# Shaping a minibinder for Salmonella FtsQ

This site on the cell division protein FtsQ from Salmonella enterica presents several kinds of chemistry at once: helices bearing leucines and aromatic rings, a strand with backbone groups available for hydrogen bonding, and a scattering of arginines. A binder has to cover the oily surface without stranding polar groups against it.

The target sequence: MLYGPEGSASEVLQGYREMGQVLAKDKFTLKEAAMTARRSWQLTLNNGIKLNLGRGDTMKRLARFVELYPVLQQQAANRWQTD

The 94-residue starting binder: SKKRIKRIAKILKLYIELLSFFSVDQARKIKDLAIAFVKSNGLSEKVIEEIKKLLEKIVNFKANNEDDDDDDELEELVEKLKEELVKIIEKAFQ

Folding the sequences together gives this model.
């Protein structure tokens, strides 16, 4: 589902598609994408993760999330082995 | 060992960055994972408490600024806390 201020449908759809392409690299898919009137973005992923990307450099922040999350998820799942 | 110190600091910096992306409720869960990581690495209780307080600053900032529209303040806080983290870790192994 896509959400945004009145008259923003094209802008929200374009952002949804761009962010979806970035997320697909790690097999995430967007469940919801919302843009506020101040152009702040909030995403909900299929696995229930909710991201606050803000309004500046949103694509850069999303790419960083995609890079970081799998590393930390693997560590949490495997627990850090002793030295 | 210096390798272990660097690895711990690198992982905690990643946790600090990741905390900035999540909603408040999910950020609290990520904070708990980071604290569990710290506890499993044999740091003293004093150091664990310092790191816990550092991570809580990010979560509290997000909780107090849920309506925020200023990513610059959050990014500045993240970079400051990564620097503080390095200092905490270096002191712990002196």
């Amino acid at each position: 589902m896509l959400y945004g201020p009145e008259g923003s449908a094209s802008e929200v759809l374009q952002g949804y598609r761009e962010m979806g392409q970035v997320l697909a690299k790690d097999k995430f898919t967007l469940k919801e994408a919302a843009m506020t009137a101040r152009r702040s973005w909030q995403l909900t992923l299929n696995n229930g993760i909710k991201l606050n990307l803000g309004r500046g450099d949103t694509m850069k922040r999303l790419a960083r999330f995609v890079e970081l999350y799998p590393v930390l998820q693997q560590q949490a799942a495997n627990r850090w082995q002793t030295d | 060992s210096k390798k272990r110190i660097k690895r711990i600091a690198k992982i905690l910096k990643l946790y600090i960055e990741l905390l900035s992306f999540f909603s408040v409720d999910q950020a609290r869960k990520i904070k708990d994972l980071a604290i569990a990581f710290v506890k499993s690495n044999g740091l003293s209780e004093k150091v664990i408490e310092e790191i816990k307080k550092l991570l809580e600053k990010i979560v509290n900032f997000k909780a107090n600024n849920e309506d925020d529209d200023d990513d610059d303040e959050l990014e500045e806080l993240v970079e400051k806390l990564k620097e503080e983290l390095v200092k905490i870790i270096e002191k712990a192994f002196q």

Every structure and outcome here was computed, and nothing was measured experimentally. Each round made one substitution in the baseline, meaning the best design so far, and was compared with it.

## Round 1: D67→N

Binder loop residue D67 only grazed target R38. With asparagine there, the design ranked about the same, and the baseline stayed. N67 grazed R38 too, suggesting that this charge contributed little.

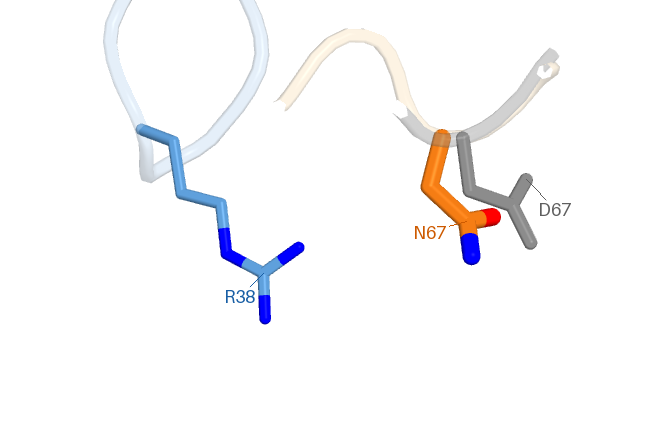
D67→N near target R38, with the old side chain gray, the new one orange and target residues blue. Only one of the repeated predictions is pictured each time, with dashes for its possible hydrogen bonds; the discussion ignores those that don't recur across predictions.

## Round 2: R7→A

R7, in the binder's first helix, rested against target W80. Trimming it to alanine left the prediction essentially level and was not kept. A7 had no consistent target contact, so the arginine's contact with the ring appeared dispensable.

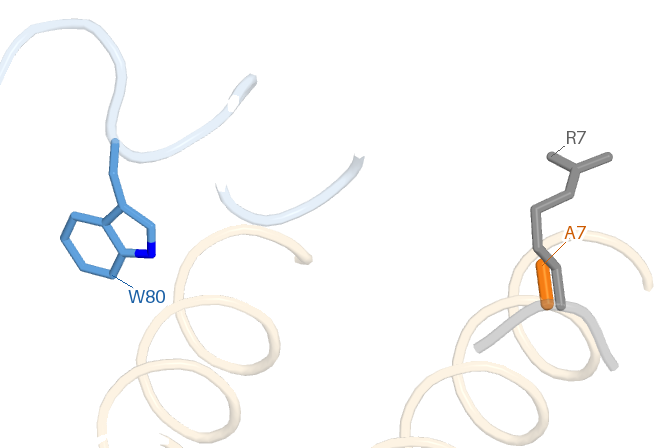
R7→A beside target W80.

## Round 3: E17→W

Binder E17, also in helix 1, formed a salt bridge with target R64 and touched L68. The tryptophan variant ranked worse. It could not be placed reliably on the target, leaving no contacts to interpret. Losing the charge pair, adding a bulky ring, or both could have been responsible.

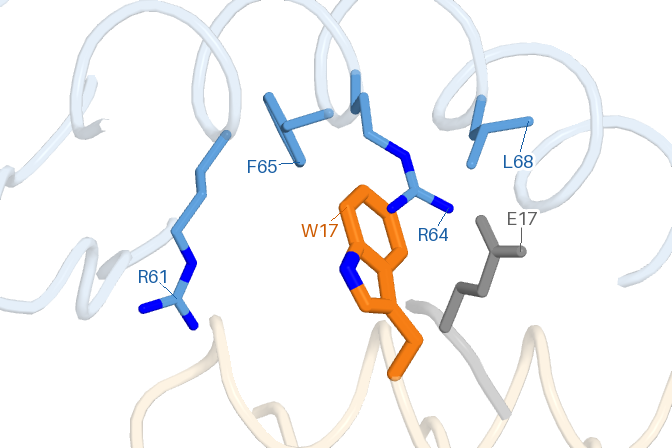
E17→W with target R61, R64, F65 and L68.

## Round 4: D69→S

Binder loop residue D69 lay against target R55. Serine made no appreciable difference to the ranking and was not adopted. S69 lost steady contact with the target, while neighboring binder D68 met target R38, perhaps compensating.

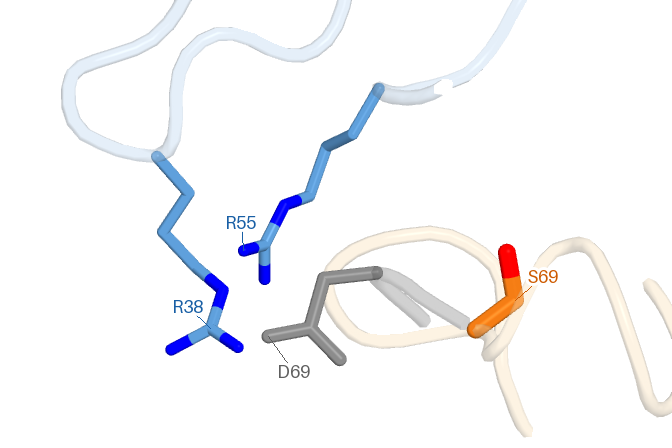
D69→S near target R38 and R55.

## Round 5: R7→F

Binder R7, still touching target W80, was next replaced with phenylalanine. This came out roughly even with the baseline, which remained. F7 only brushed target Q75 and R79 and did not settle against W80. As with alanine, the position seemed to matter little.

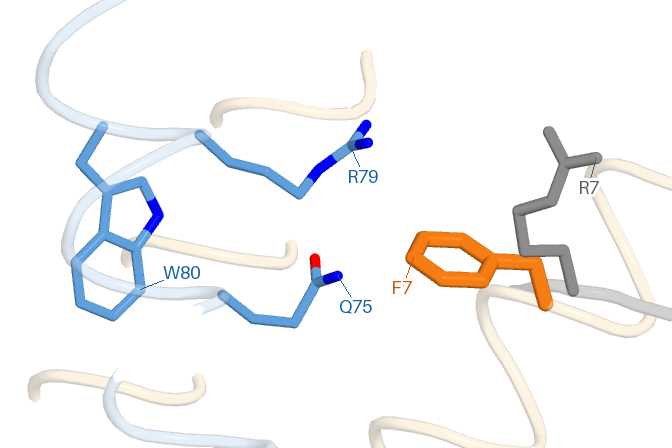
R7→F with target Q75, R79 and W80.

## Round 6: F22→K

F22, in the loop after the binder's first helix, nestled among target I49, L51, F65 and Y69. The lysine variant was expected to be a weaker binder. Its placement was uncertain, but a likely explanation is the cost of taking a charged group out of water and into hydrophobic surroundings.

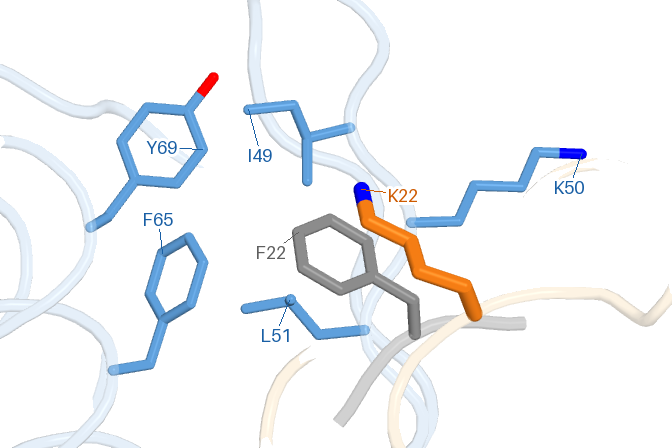
F22→K with target I49, K50, L51, F65 and Y69.

## Round 7: L18→K

From helix 1, binder L18 touched target F65, Y69 and L72. Lysine came out behind in the prediction. Again no dependable bound arrangement emerged. This largely nonpolar patch probably suited leucine's branched hydrocarbon better than a chain ending in a charge.

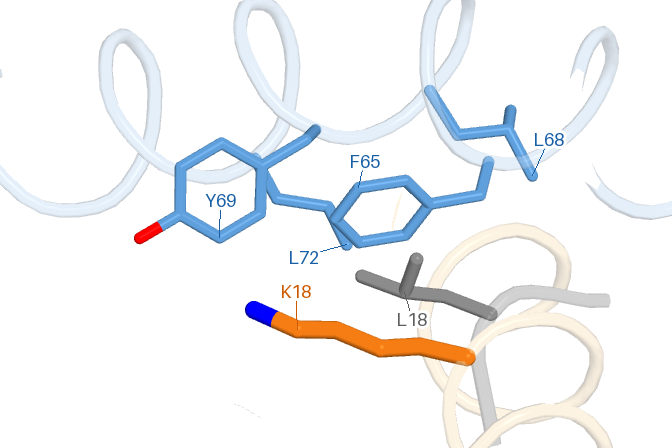
L18→K with target F65, L68, Y69 and L72.

## Round 8: N41→L

N41, in the binder's second helix, had no persistent target contact. Leucine was computed to be about neutral and was not retained. L41 made no steady contact either. Elsewhere, binder L18 traded target F65 and Y69 for L68, and binder L14 lost target L72, without evident consequence.

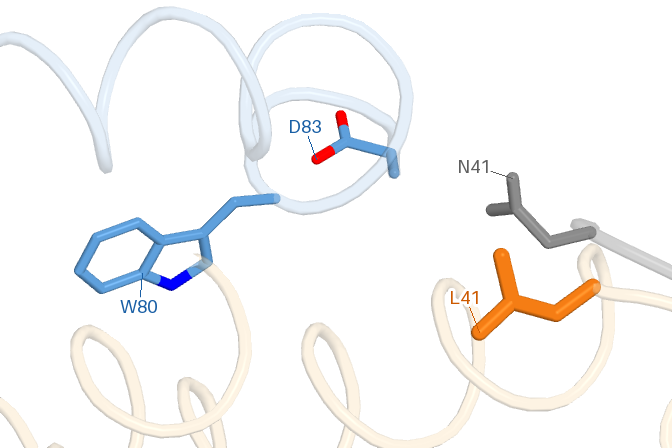
N41→L with target W80 and D83.

## Round 9: D71→Q

Binder D71, in helix 4, touched target G54 and hydrogen-bonded to the backbone of R55 and G56. With glutamine, the design ranked far better and became the baseline.

Q71 lay against target R61, and the adjacent binder D72 gained a salt bridge to that arginine. Binder L18 also picked up target L68, while binder F22 lost target L51. The longer, neutral side chain may have let this acidic stretch settle against R61, more than repaying the lost backbone hydrogen bonds.

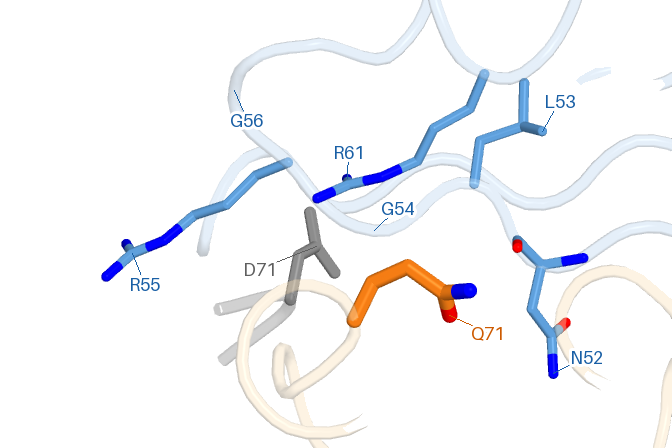
D71→Q with target N52, L53, G54, R55, G56 and R61.

## Round 10: Q26→D

Binder Q26, in helix 2, hydrogen-bonded to the backbone of target G48 and K50 and lay against I49 and K50. Aspartate was computed to be unfavorable.

D26 kept only the K50 backbone bond. Gains elsewhere, including a salt bridge from binder D69 to target R38, did not make up the difference. Aspartate is shorter and lacks glutamine's side-chain hydrogen bond donor, so it probably could not engage the strand as fully.

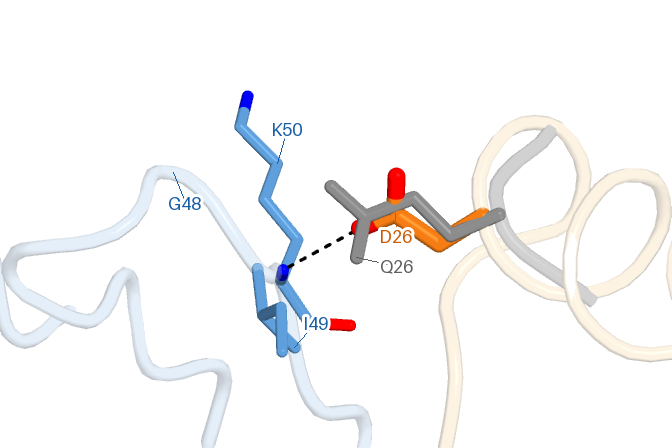
Q26→D with target G48, I49 and K50.

## Round 11: A36→N

Binder A36, further along helix 2, had no regular contact with the target. The asparagine variant came out ahead in the prediction and was carried forward alongside D71→Q. N36 only skimmed target R79, and binder L18 lost target F65 and Y69. These contacts do not explain the gain.

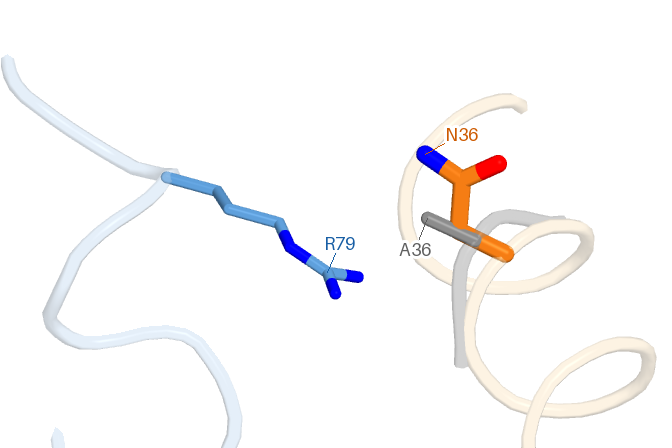
A36→N near target R79.

## Round 12: F22→E

In this baseline, binder F22 touched target I49, L51, F65, Y69 and W80. Glutamate ranked far worse. E22 retained only L51, and binder S23 and Q26 both lost their packing against target K50. Since either charge had now fared poorly here, the pocket probably called for a nonpolar occupant, which may also have steadied the neighboring residues.

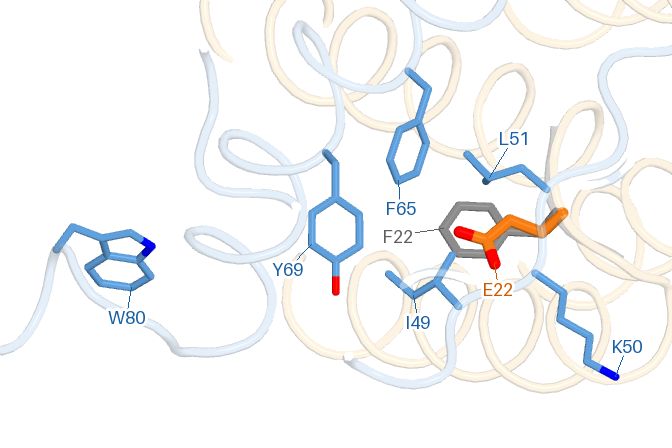
F22→E with target I49, K50, L51, F65, Y69 and W80.

## Round 13: L14→G

Binder L14, in helix 1, was now resting on target V71. Glycine was expected to weaken binding. G14 made only glancing contact with target L68 and L72, although binder L18 regained F65 and Y69. Removing the side chain sacrificed hydrophobic contact, and glycine's flexibility may also have loosened the helix.

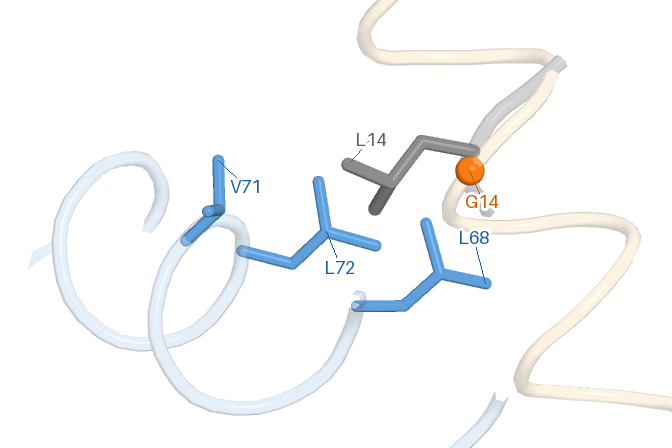
L14→G with target L68, V71 and L72.

## Round 14: S23→F

Binder loop residue S23 touched target K50 and shared a backbone-to-backbone hydrogen bond with it. The phenylalanine variant ranked worse.

F23 spread across target Q42, K50, L51 and N52, but the backbone bond disappeared. Also lost were binder F22's contact with target Y69, Q26's packing against K50, and the salt bridge from binder D69 to target R55. The ring probably pushed the loop out of position, costing more than its added contact was worth.

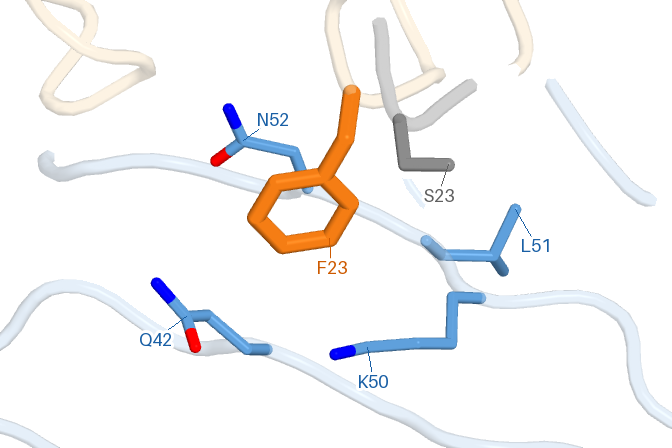
S23→F with target Q42, K50, L51 and N52.

## Round 15: F21→L

F21, at the end of the binder's first helix, touched target R61, R64 and F65, and its backbone hydrogen-bonded to that of N52. The leucine variant was expected to be a stronger binder and became the baseline. L21 preserved all of these interactions. The smaller hydrophobic side chain may have fitted more comfortably, though the unchanged contacts cannot establish that.

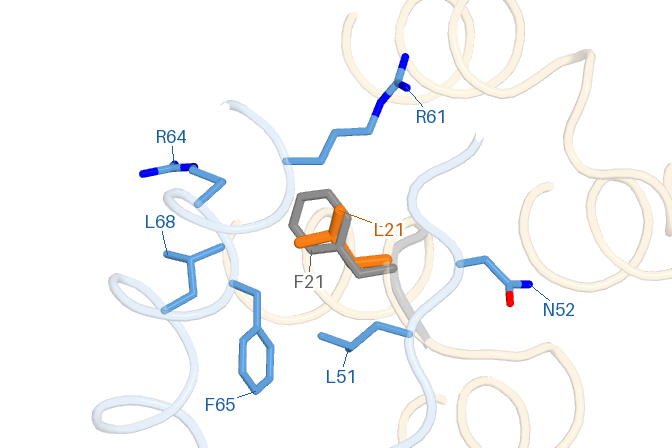
F21→L with target L51, N52, R61, R64, F65 and L68.

## Round 16: K2→R

K2, near the start of binder helix 1, had no sustained target contact. Arginine left the ranking about where it was, so lysine stayed. R2 also stood clear of the target, consistent with a conservative swap outside the interface.

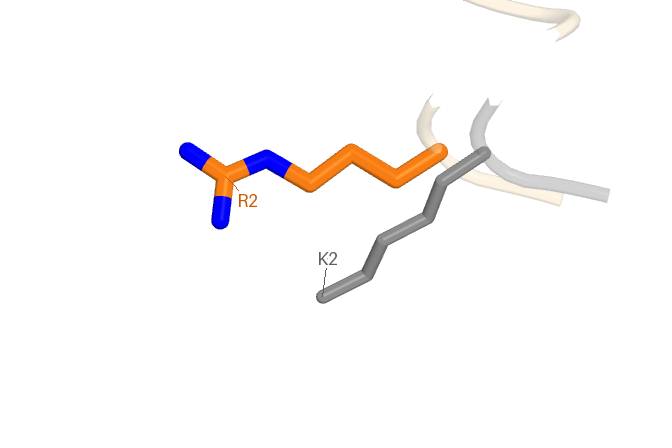
K2→R, with no target residue close enough to draw.

## Round 17: Q26→S

Binder Q26 still lay along target I49 and K50, bonding to the G48 and K50 backbone. Serine came out far behind in the prediction.

S26 made only faint contact with K50 and neither hydrogen bond. Binder F22 and I30 lost target W80, and binder L33 lost target A76. Together with the aspartate result, this suggested that glutamine's reach and amide group helped hold helix 2 against the target.

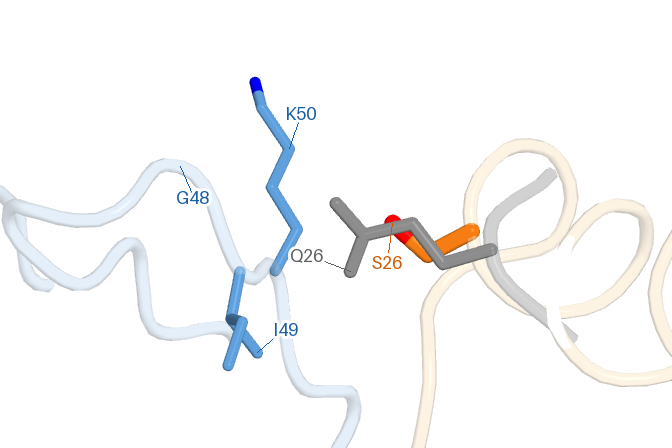
Q26→S with target G48, I49 and K50.

## Round 18: V38→A

Binder V38, in helix 2, made no lasting target contact. The alanine variant ranked on a par with the baseline and was not kept. A38 likewise stayed off the target, so the interface apparently did not depend on this side chain.

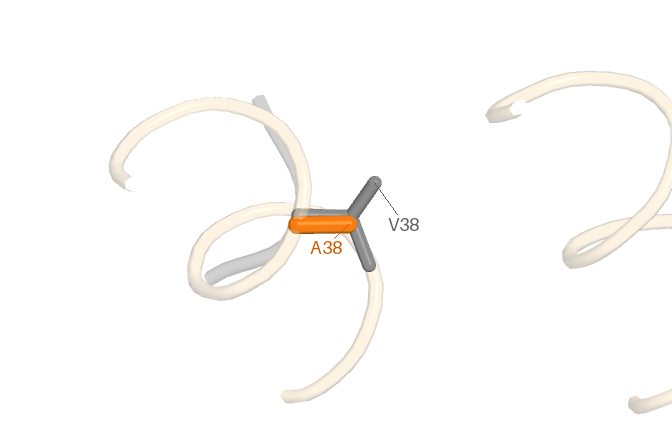
V38→A, with no target residue near enough to show.

## The resulting design: F21→L/A36→N/D71→Q

The best design overall ranked far better than the start, and its interface was predicted with confidence.

Its sequence: SKKRIKRIAKILKLYIELLSLFSVDQARKIKDLAINFVKSNGLSEKVIEEIKKLLEKIVNFKANNEDDDDQDELEELVEKLKEELVKIIEKAFQ

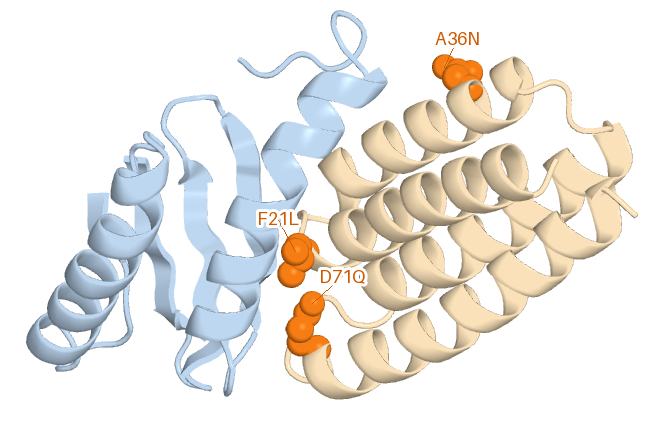
The whole final complex, with the target pale blue, the binder pale orange and side chains that differ from the start as orange spheres.

## What this target wants

The predictions favored hydrophobic side chains at binder positions 14, 18 and 22. In the final model, L14 and L18 covered target L68, V71 and L72, while F22 sat among I49, L51, F65, Y69 and W80. At position 21, leucine was preferred to phenylalanine. Binder I11, Y15, I30 and L33 extended the packing but were never varied.

Along the target's strand, the predictions favored glutamine at binder position 26 and a small serine at 23, with the backbones of binder residues 21 and 23 pairing with target N52 and K50. Among the arginines, the preferred arrangement placed binder E17 against target R64 and a neutral Q71 against R61, which also formed salt bridges with binder D72 and E75. Asparagine at 36 was favored for unclear reasons, while the substitutions tried at 2, 7, 38, 41, 67 and 69 mattered little.

The predictions argued against lysine at 18, either charge at 22, glycine at 14, bulky rings at 17 or 23, and shorter side chains at 26.